Interviewer: Which surface of the target does this binder cover?

Designer: A mostly helical face, crowded with lysines and acids, with glutamines and a few small or greasy residues between them. The target is the small subunit of exodeoxyribonuclease 7, from unclassified Caldilineaceae. The binder is an antibody Fv, a heavy and a light variable domain. Every structure and every ranking we discuss is computed; none of it has been measured.

Interviewer: Here are the starting sequences, numbered sequentially along each chain. H: and L: mark the binder's heavy and light chains, and residues without a prefix belong to the target.

Target: MEHNTESPTEQEQLPFEEAIRRLEQVVKDLESGDKTLDEALALYEEGKKLSALCDRYLQQAELKLKQWDDDATEVVDSYAEDTPI

Starting binder: VH: QVQLQQSGPELVRPGVSVKISCKGSGYNFTDSEMHWVKQSHAESLEWIGVILPGDGIKNYNQKFKDKATMTVDISSSTAYLELARLTSEDSAIYYCARQTYYYSYFKYWGQGTLVTVSS VL: DIVMTQTPKFLLVSAGDKVTITCKASQSVRFRLTWYQQKPGQSPKLLIYYGSNRNAGVPDRFTGSGYGTDFTFTISTVQAEDLAVYFCQQSYGIDYTFGGGTKVEIK

Predicted structure:
Amino acid sequence: MEHNTESPTEQEQLPFEEAIRRLEQVVKDLESGDKTLDEALALYEEGKKLSALCDRYLQQAELKLKQWDDDATEVVDSYAEDTPI
Amino acid sequence: QVQLQQSGPELVRPGVSVKISCKGSGYNFTDSEMHWVKQSHAESLEWIGVILPGDGIKNYNQKFKDKATMTVDISSSTAYLELARLTSEDSAIYYCARQTYYYSYFKYWGQGTLVTVSS
Amino acid sequence: DIVMTQTPKFLLVSAGDKVTITCKASQSVRFRLTWYQQKPGQSPKLLIYYGSNRNAGVPDRFTGSGYGTDFTFTISTVQAEDLAVYFCQQSYGIDYTFGGGTKVEIK
Repeated sequence: MEHNTESPTEQEQLPFEEAIRRLEQVVKDLESGDKTLDEALALYEEGKKLSALCDRYLQQAELKLKQWDDDATEVVDSYAEDTPI
Repeated sequence: QVQLQQSGPELVRPGVSVKISCKGSGYNFTDSEMHWVKQSHAESLEWIGVILPGDGIKNYNQKFKDKATMTVDISSSTAYLELARLTSEDSAIYYCARQTYYYSYFKYWGQGTLVTVSS
Repeated sequence: DIVMTQTPKFLLVSAGDKVTITCKASQSVRFRLTWYQQKPGQSPKLLIYYGSNRNAGVPDRFTGSGYGTDFTFTISTVQAEDLAVYFCQQSYGIDYTFGGGTKVEIK
């Protein structure tokens, strides 16, 4: 089945917006109803990979937002304590 | 092909710090997150945190926030875990592990670094 | 934190027996659940990812199933080389968590 999920080539690295567009296209292709079983399984597997990648980007965004909140809180705390950062 | 090579065992006194290294090879170091995991005994794995080498973004398990510091050196493809103010509870095997590009699992693990804090 | 409750903690079995291990998550982790095997003296080894996908080279006797909060890992006919500790791990949250582990011993 899936043999190597480590790293795509540089041409296969996708920004979030492109990953979403490709996922939408996979859904459209699956919905068309004209695929063989093998084609549908390949599309399903590609859709799983793209969905996982989109989730990874969203987790990274959550981490960045958490970092920003932590930084803003630390600045306020330092100011209240008269301690320079 | 992909390898994570960790630094050797550490025997240290209580109260000092230790810095463990994990050198990645066989992949582009900035393409995937590096994780650290503590194993206190055979049935105990604890996630310490993750560092994103390209951005420098870090997230720590709250339990380790004041104990552990993760850093990277991109030029040498090496991740570091520093453990501060060591006590006997910090004696454990520490692993680095690489998250894959598509899925959030650890296919590649370092060999582990044994840290022993002597009383 | 998402708590992963893994049961049982210990199994003593005979070669050929079926082994069943469960992990329950305190909230849905969708399919982001992974199973590792750790043999004595070794680093953890990936067996099952994304709930049910077998890593390359992992024998067919190892299977995983589940979605959301309830996950099951099975060794259909355990062999002597399967002596190990098994761990589940969730990666849905930004804070990853492991189950408490299941030690499998062979009589």

Designer: At the start, H:Glu33 pairs with Arg56, L:Arg30 and L:Arg32 pair with Asp55, and the third heavy CDR, rich in tyrosine, reaches across to the target's front end. Each change is tried on the working design, and replaces it only if it ranks higher.

Interviewer: The first round is H:M34I, in the first heavy CDR. What happens?

Designer: It ranks about level, so the working design stays. Neither H:Met34 nor the isoleucine steadily touches the target. Both are greasy and similar in size, which probably explains the small effect, although H:Tyr105 loses its hydrogen bond to Thr5.

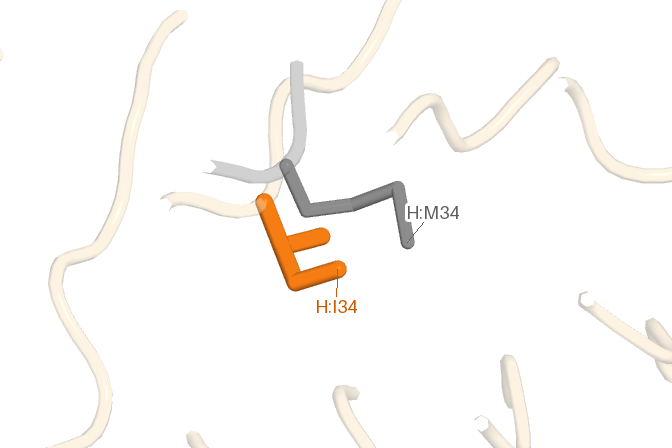
H:M34I in close-up, with the old side chain gray, the new one orange, and no target residue near enough to draw. Here and below, any dashes link polar atoms that lie close in one sampled model; a bond that most other predictions lack is treated as absent in the text.

Interviewer: Next is L:Y50T, in the second light CDR.

Designer: No real difference in rank, and the change is not kept. L:Tyr50 packs against Lys48 and Ala52, while the smaller threonine only grazes Lys48. L:Asn53 gains a hydrogen bond to Glu45, which may offset some of the lost packing.

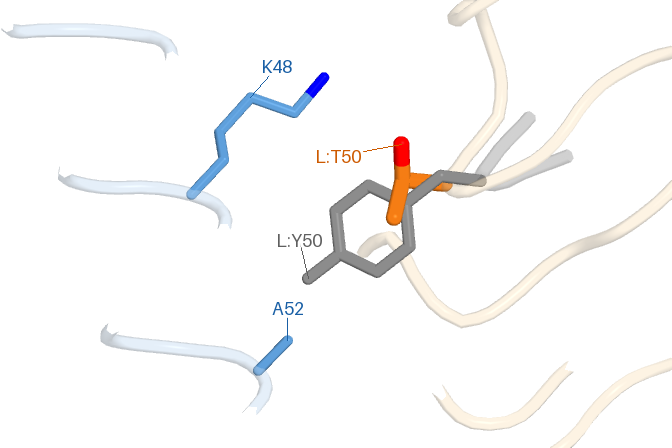
L:Y50T beside the target's Lys48 and Ala52.

Interviewer: The following round shortens an acid: H:E33D, in the first heavy CDR.

Designer: It ranks about the same, so glutamate stays. Both acids make a salt bridge with Arg56 and a hydrogen bond to Gln60. Keeping the negative charge is the likely reason for the tie, even though the pose shifts and some contacts in the third heavy CDR disappear.

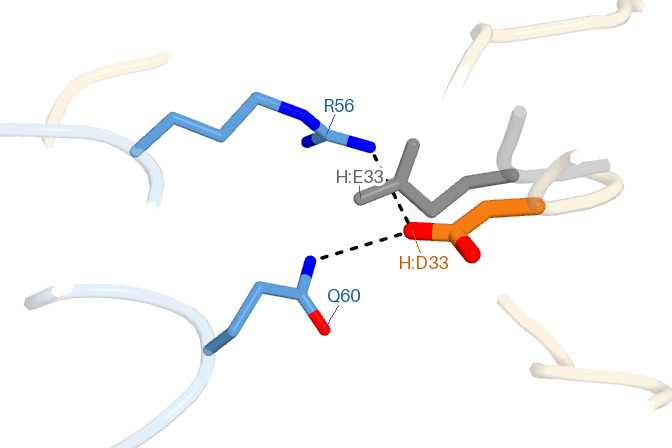
H:E33D facing the target's Arg56 and Gln60.

Interviewer: What about H:Y105G, in the third heavy CDR?

Designer: That one ranks lower, and the working design keeps its tyrosine. H:Tyr105 hydrogen-bonds to Thr5; the glycine has no side chain to do so, and its position can't be modelled with confidence. The lost bond can't be the whole story, since it also vanishes in two rounds that tie. Glycine's flexibility may unsettle the loop.

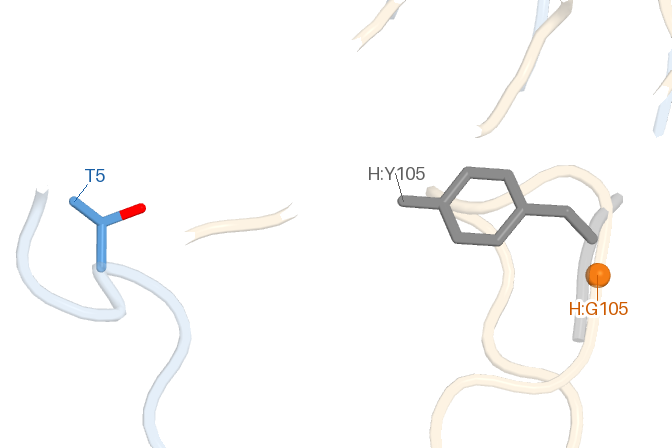
H:Y105G near the target's Thr5.

Interviewer: Now L:R30K, in the first light CDR, one positive charge for another.

Designer: It ranks level and is set aside. L:Arg30 has a salt bridge with Asp55, whereas the lysine finds no steady partner. L:Arg32 also pairs with Asp55 in the working design, so the acid probably isn't left alone.

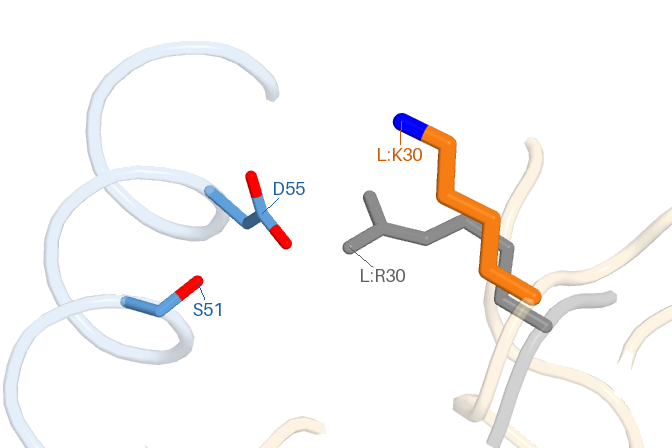
L:R30K near the target's Ser51 and Asp55.

Interviewer: Then H:Y108W, late in the third heavy CDR.

Designer: Again about equal, and not carried forward. H:Tyr108 hydrogen-bonds to Glu6; the tryptophan packs on Asn4 instead. One aromatic contact replaces another at the target's front end, which may be why the predicted rank hardly moves.

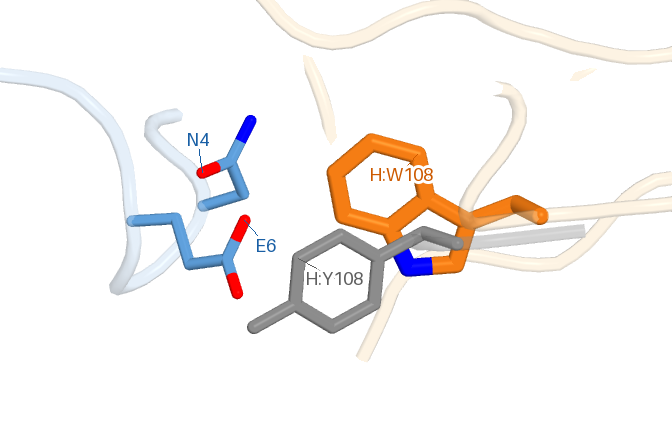
H:Y108W near the target's Asn4 and Glu6.

Interviewer: L:Y92H comes next, in the third light CDR.

Designer: The rank stays put, and so does the tyrosine. In the working design, the backbone of L:Tyr92 hydrogen-bonds to Gln59, and that bond is lost with histidine. The backbones of L:Ser91 and L:Gly93 bond to Gln59 too, so the loss is plausibly cushioned.

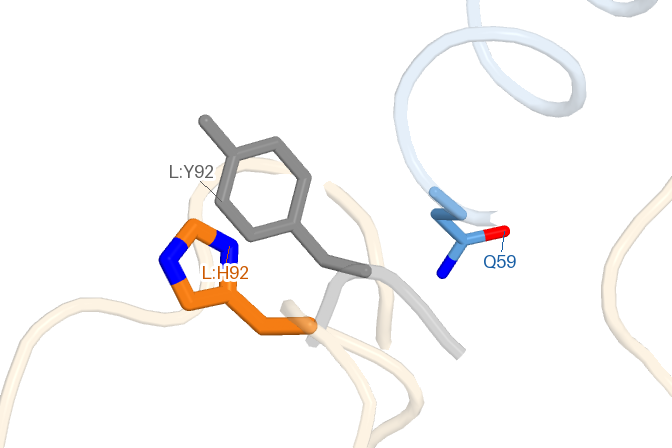
L:Y92H near the target's Gln59.

Interviewer: The next round is H:Y101K, in the middle of the third heavy CDR.

Designer: This ranks higher and becomes the working design. H:Tyr101 packs on Pro8, Gln13 and Leu53, and its side chain bonds to the backbone of Leu14. The lysine keeps only a backbone hydrogen bond to Arg56. The pose shifts, and H:Tyr102 now packs on Glu12 and Gln13. Removing a bulky ring may let the loop resettle, but the listed contacts don't fully explain the gain.

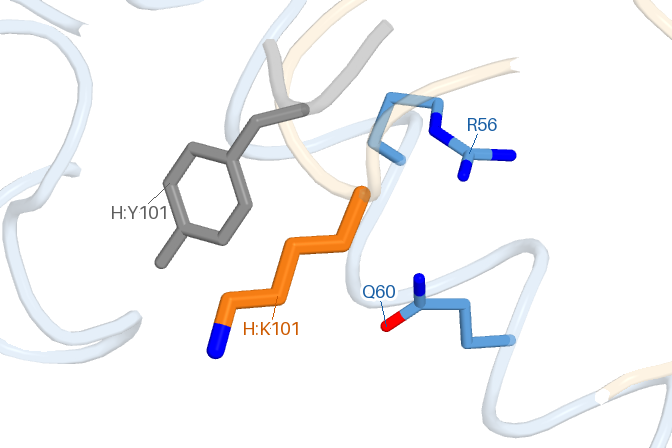
H:Y101K near the target's Arg56 and Gln60, with the old binder laid onto the new pose.

Interviewer: On that new working design, what does H:Y103E do?

Designer: It ranks about level and is dropped. H:Tyr103 packs on and hydrogen-bonds to Glu12, and its backbone bonds to Arg56. The glutamate keeps only the backbone bond. Like charges would discourage it from approaching Glu12, yet the predicted cost is negligible.

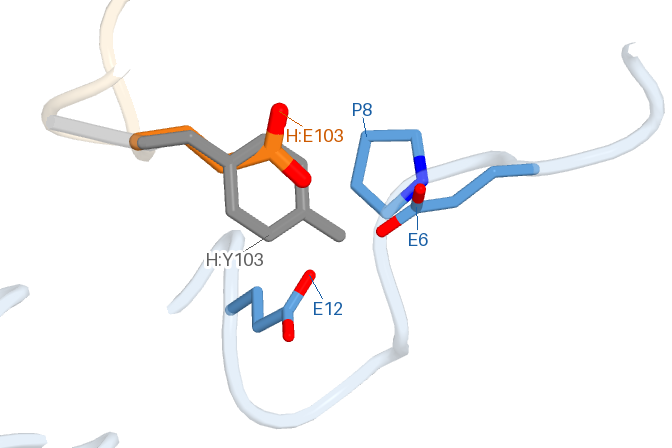
H:Y103E near the target's Glu6, Pro8 and Glu12.

Interviewer: And its neighbor, H:Y102K?

Designer: It ranks far lower, so the tyrosine remains. H:Tyr102 packs on Pro8, Glu12 and Gln13; the lysine has no confidently modelled position. A lysine could in principle pair with Glu12, but that evidently doesn't make up for the missing aromatic ring. Losing its broad packing surface is the likeliest reason.

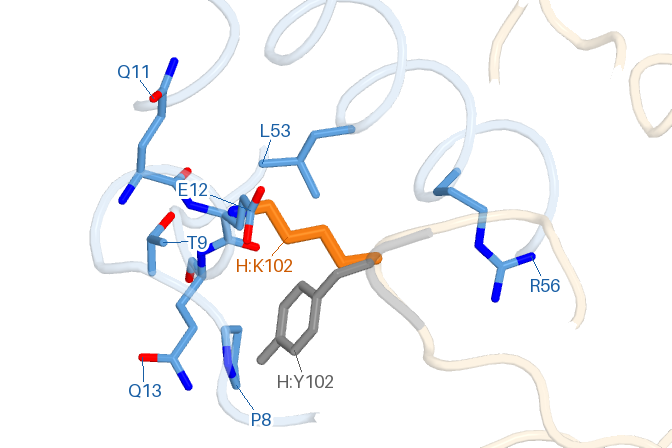
H:Y102K, laid onto the earlier design's pose, near the target's Pro8, Glu12, Gln13 and Leu53.

Interviewer: H:R98Y is next, at the start of the third heavy CDR.

Designer: There is little to separate them, and arginine stays. H:Arg98 packs on Glu6 and forms a salt bridge with it; the tyrosine has no steady contact. The tie suggests that this charge pair, out in a target loop, adds little to predicted binding.

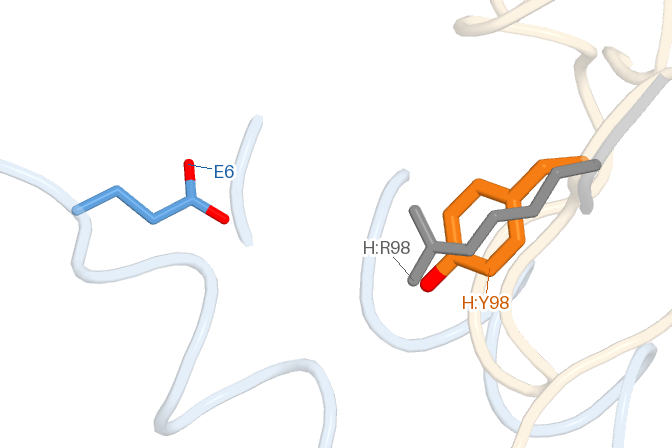
H:R98Y near the target's Glu6.

Interviewer: Now L:N53T, in the second light CDR.

Designer: Another tie, with asparagine retained. Both side chains hydrogen-bond to Glu45 and Lys48. They are small and polar, so similar behavior is unsurprising.

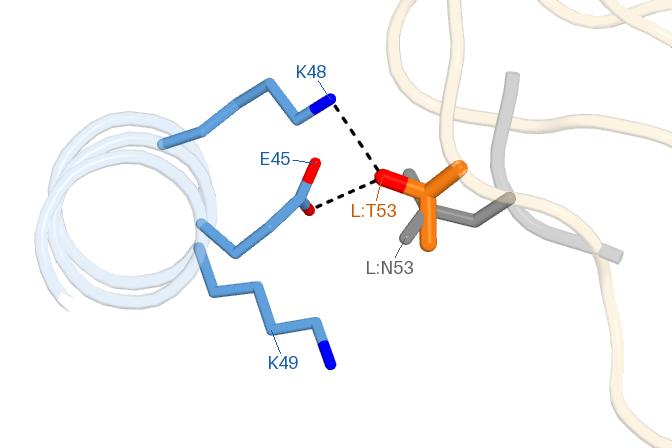
L:N53T near the target's Glu45, Lys48 and Lys49.

Interviewer: The next round returns to an earlier position with H:Y103M.

Designer: It ranks about even with the working design, which stands. As with glutamate, the contacts with Glu12 go and the backbone bond to Arg56 remains. Since an acid and a greasy residue both tie here, the side chain seems to matter less than at H:Tyr102.

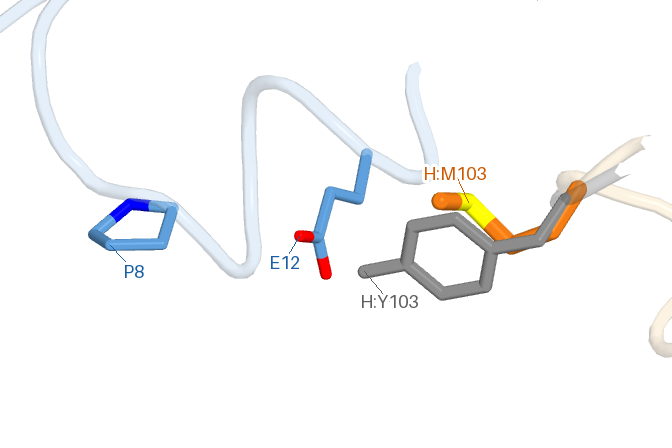
H:Y103M near the target's Pro8 and Glu12.

Interviewer: What follows from L:F31L, in the first light CDR?

Designer: A lower rank, so phenylalanine stays. L:Phe31 packs on Lys48, Ser51 and Ala52; leucine keeps only Lys48. Other rounds lose the Ser51 and Ala52 contacts and still tie, so those alone can't explain the drop. The missing aromatic face against Lys48 may contribute, as may the loss of L:Arg32's salt bridge with Asp55.

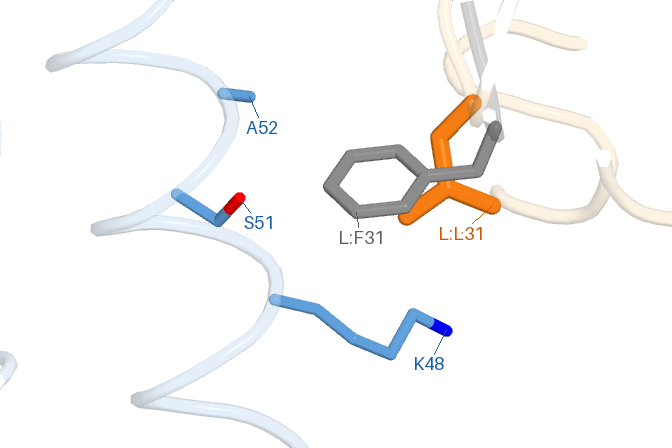
L:F31L near the target's Lys48, Ser51 and Ala52.

Interviewer: Then L:I94K, in the third light CDR.

Designer: It ranks lower and is rejected. L:Ile94 packs on Glu62, Leu63 and Lys66, while the lysine holds no steady contact. A charged side chain is a poor match for Leu63 and would be repelled by Lys66, which probably outweighs any attraction to Glu62.

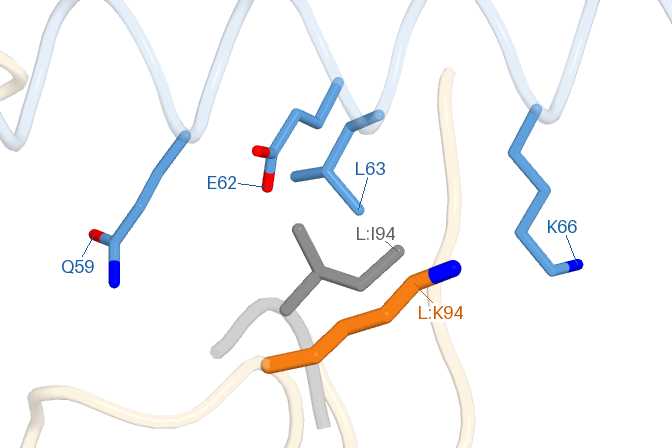
L:I94K near the target's Gln59, Glu62, Leu63 and Lys66.

Interviewer: And L:R32H, in the first light CDR?

Designer: This ranks higher, and histidine joins H:Lys101 in the working design. L:Arg32 packs on Asp55 and forms a salt bridge with it. The histidine hydrogen-bonds to Asp55 and packs on both Asp55 and Ala52. A compact aromatic ring that is also polar plausibly suits this mixed spot better than a long charged chain.

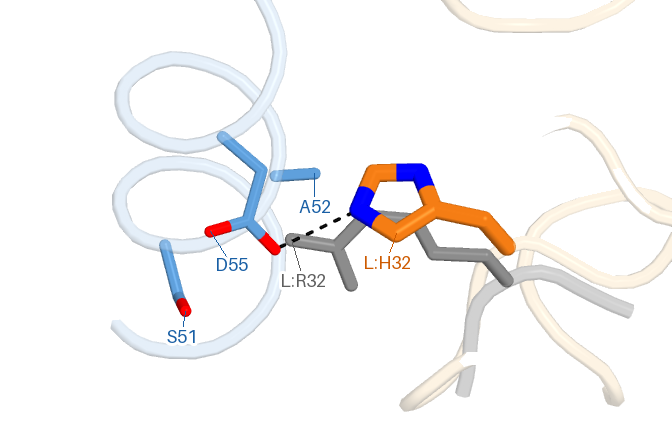
L:R32H near the target's Ser51, Ala52 and Asp55.

Interviewer: The next round puts the original residue back in the third heavy CDR: H:K101Y.

Designer: It ranks lower, so lysine stays. The backbone of H:Lys101 bonds to Arg56 and Gln60; with tyrosine, only the Arg56 bond survives. The pose shifts again, and H:Tyr103 loses its backbone bond to Arg56. The bulkier ring may disturb how the loop sits, which would fit the earlier gain from removing it.

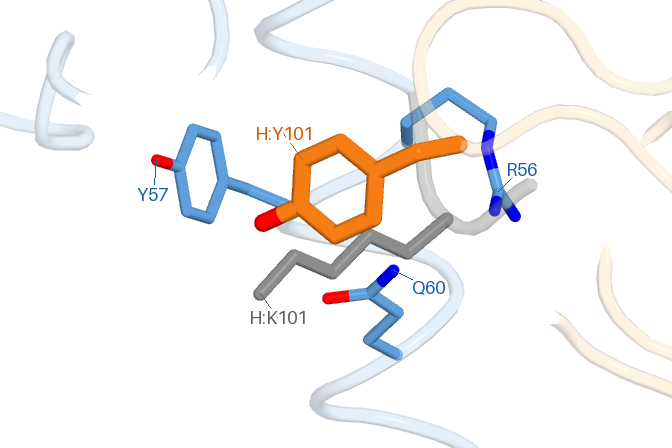
H:K101Y near the target's Arg56, Tyr57 and Gln60, with the old binder laid onto the new pose.

Interviewer: What about its neighbor, H:T100D?

Designer: That ranks lower too, and threonine is kept. Either residue's backbone bonds to Arg56. With aspartate the pose shifts, and the backbone bonds from H:Lys101 to Gln60 and from H:Tyr103 to Arg56 disappear. A new negative charge might seem welcome near Arg56, but the contacts show no such pairing and don't explain clearly why the rank falls.

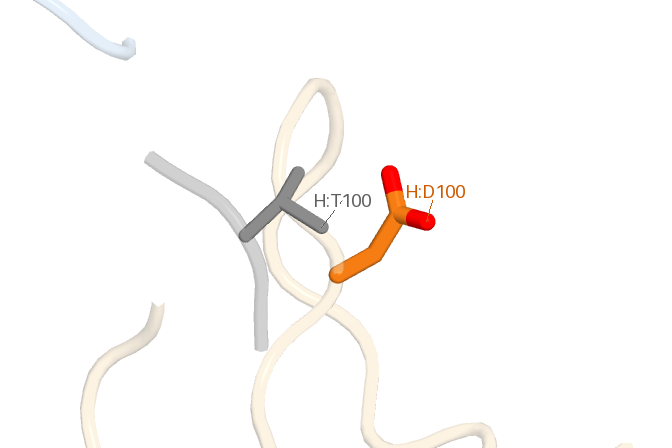
H:T100D in close-up, with no target residue near enough to draw.

Interviewer: So which design is best overall?

Designer: The one carrying H:Y101K and L:R32H. It ranks far higher than the start, and each change ranks higher in its own round. Confidence in its modelled interface is only moderate, and whether it really binds is unknown.

Final binder: VH: QVQLQQSGPELVRPGVSVKISCKGSGYNFTDSEMHWVKQSHAESLEWIGVILPGDGIKNYNQKFKDKATMTVDISSSTAYLELARLTSEDSAIYYCARQTKYYSYFKYWGQGTLVTVSS VL: DIVMTQTPKFLLVSAGDKVTITCKASQSVRFHLTWYQQKPGQSPKLLIYYGSNRNAGVPDRFTGSGYGTDFTFTISTVQAEDLAVYFCQQSYGIDYTFGGGTKVEIK

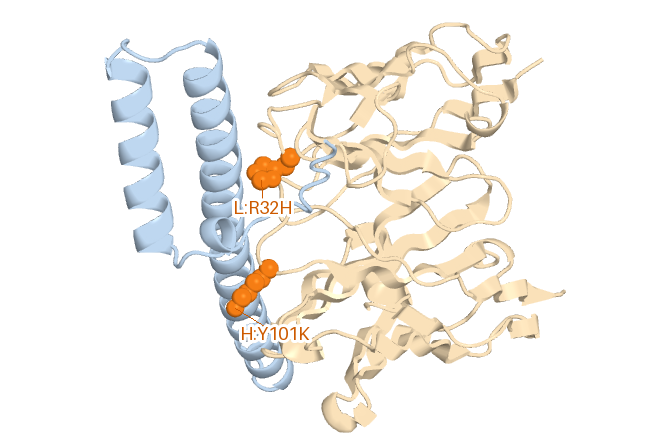
The whole final complex, with the target pale blue, the binder pale orange, and the side chains changed from the start shown as orange spheres.

Interviewer: What, then, does this target want from a binder?

Designer: In the third heavy CDR, the predictions favor an aromatic ring at H:102, against Gln13 and Leu53, and lysine rather than tyrosine at H:101. They also favor keeping H:Tyr105 over glycine and H:Thr100 over aspartate. Position H:103 is more forgiving.

On the light chain, they favor a compact, polar ring at L:32 for Asp55 and Ala52, an aromatic at L:31 over Lys48, and a greasy side chain at L:94 for Leu63 and its neighbors. A small polar residue at L:53 suits Glu45 and Lys48, and backbone bonds from the third light CDR hold Gln59.

An acid at H:33 suits Arg56, with aspartate and glutamate ranking alike. What the predictions count against is lysine at H:102 or L:94, and glycine at H:105. Salt bridges are not automatically decisive: losing the one to Glu6 costs little. Where the pose shifts, especially around H:100 and H:101, the reasons remain tentative.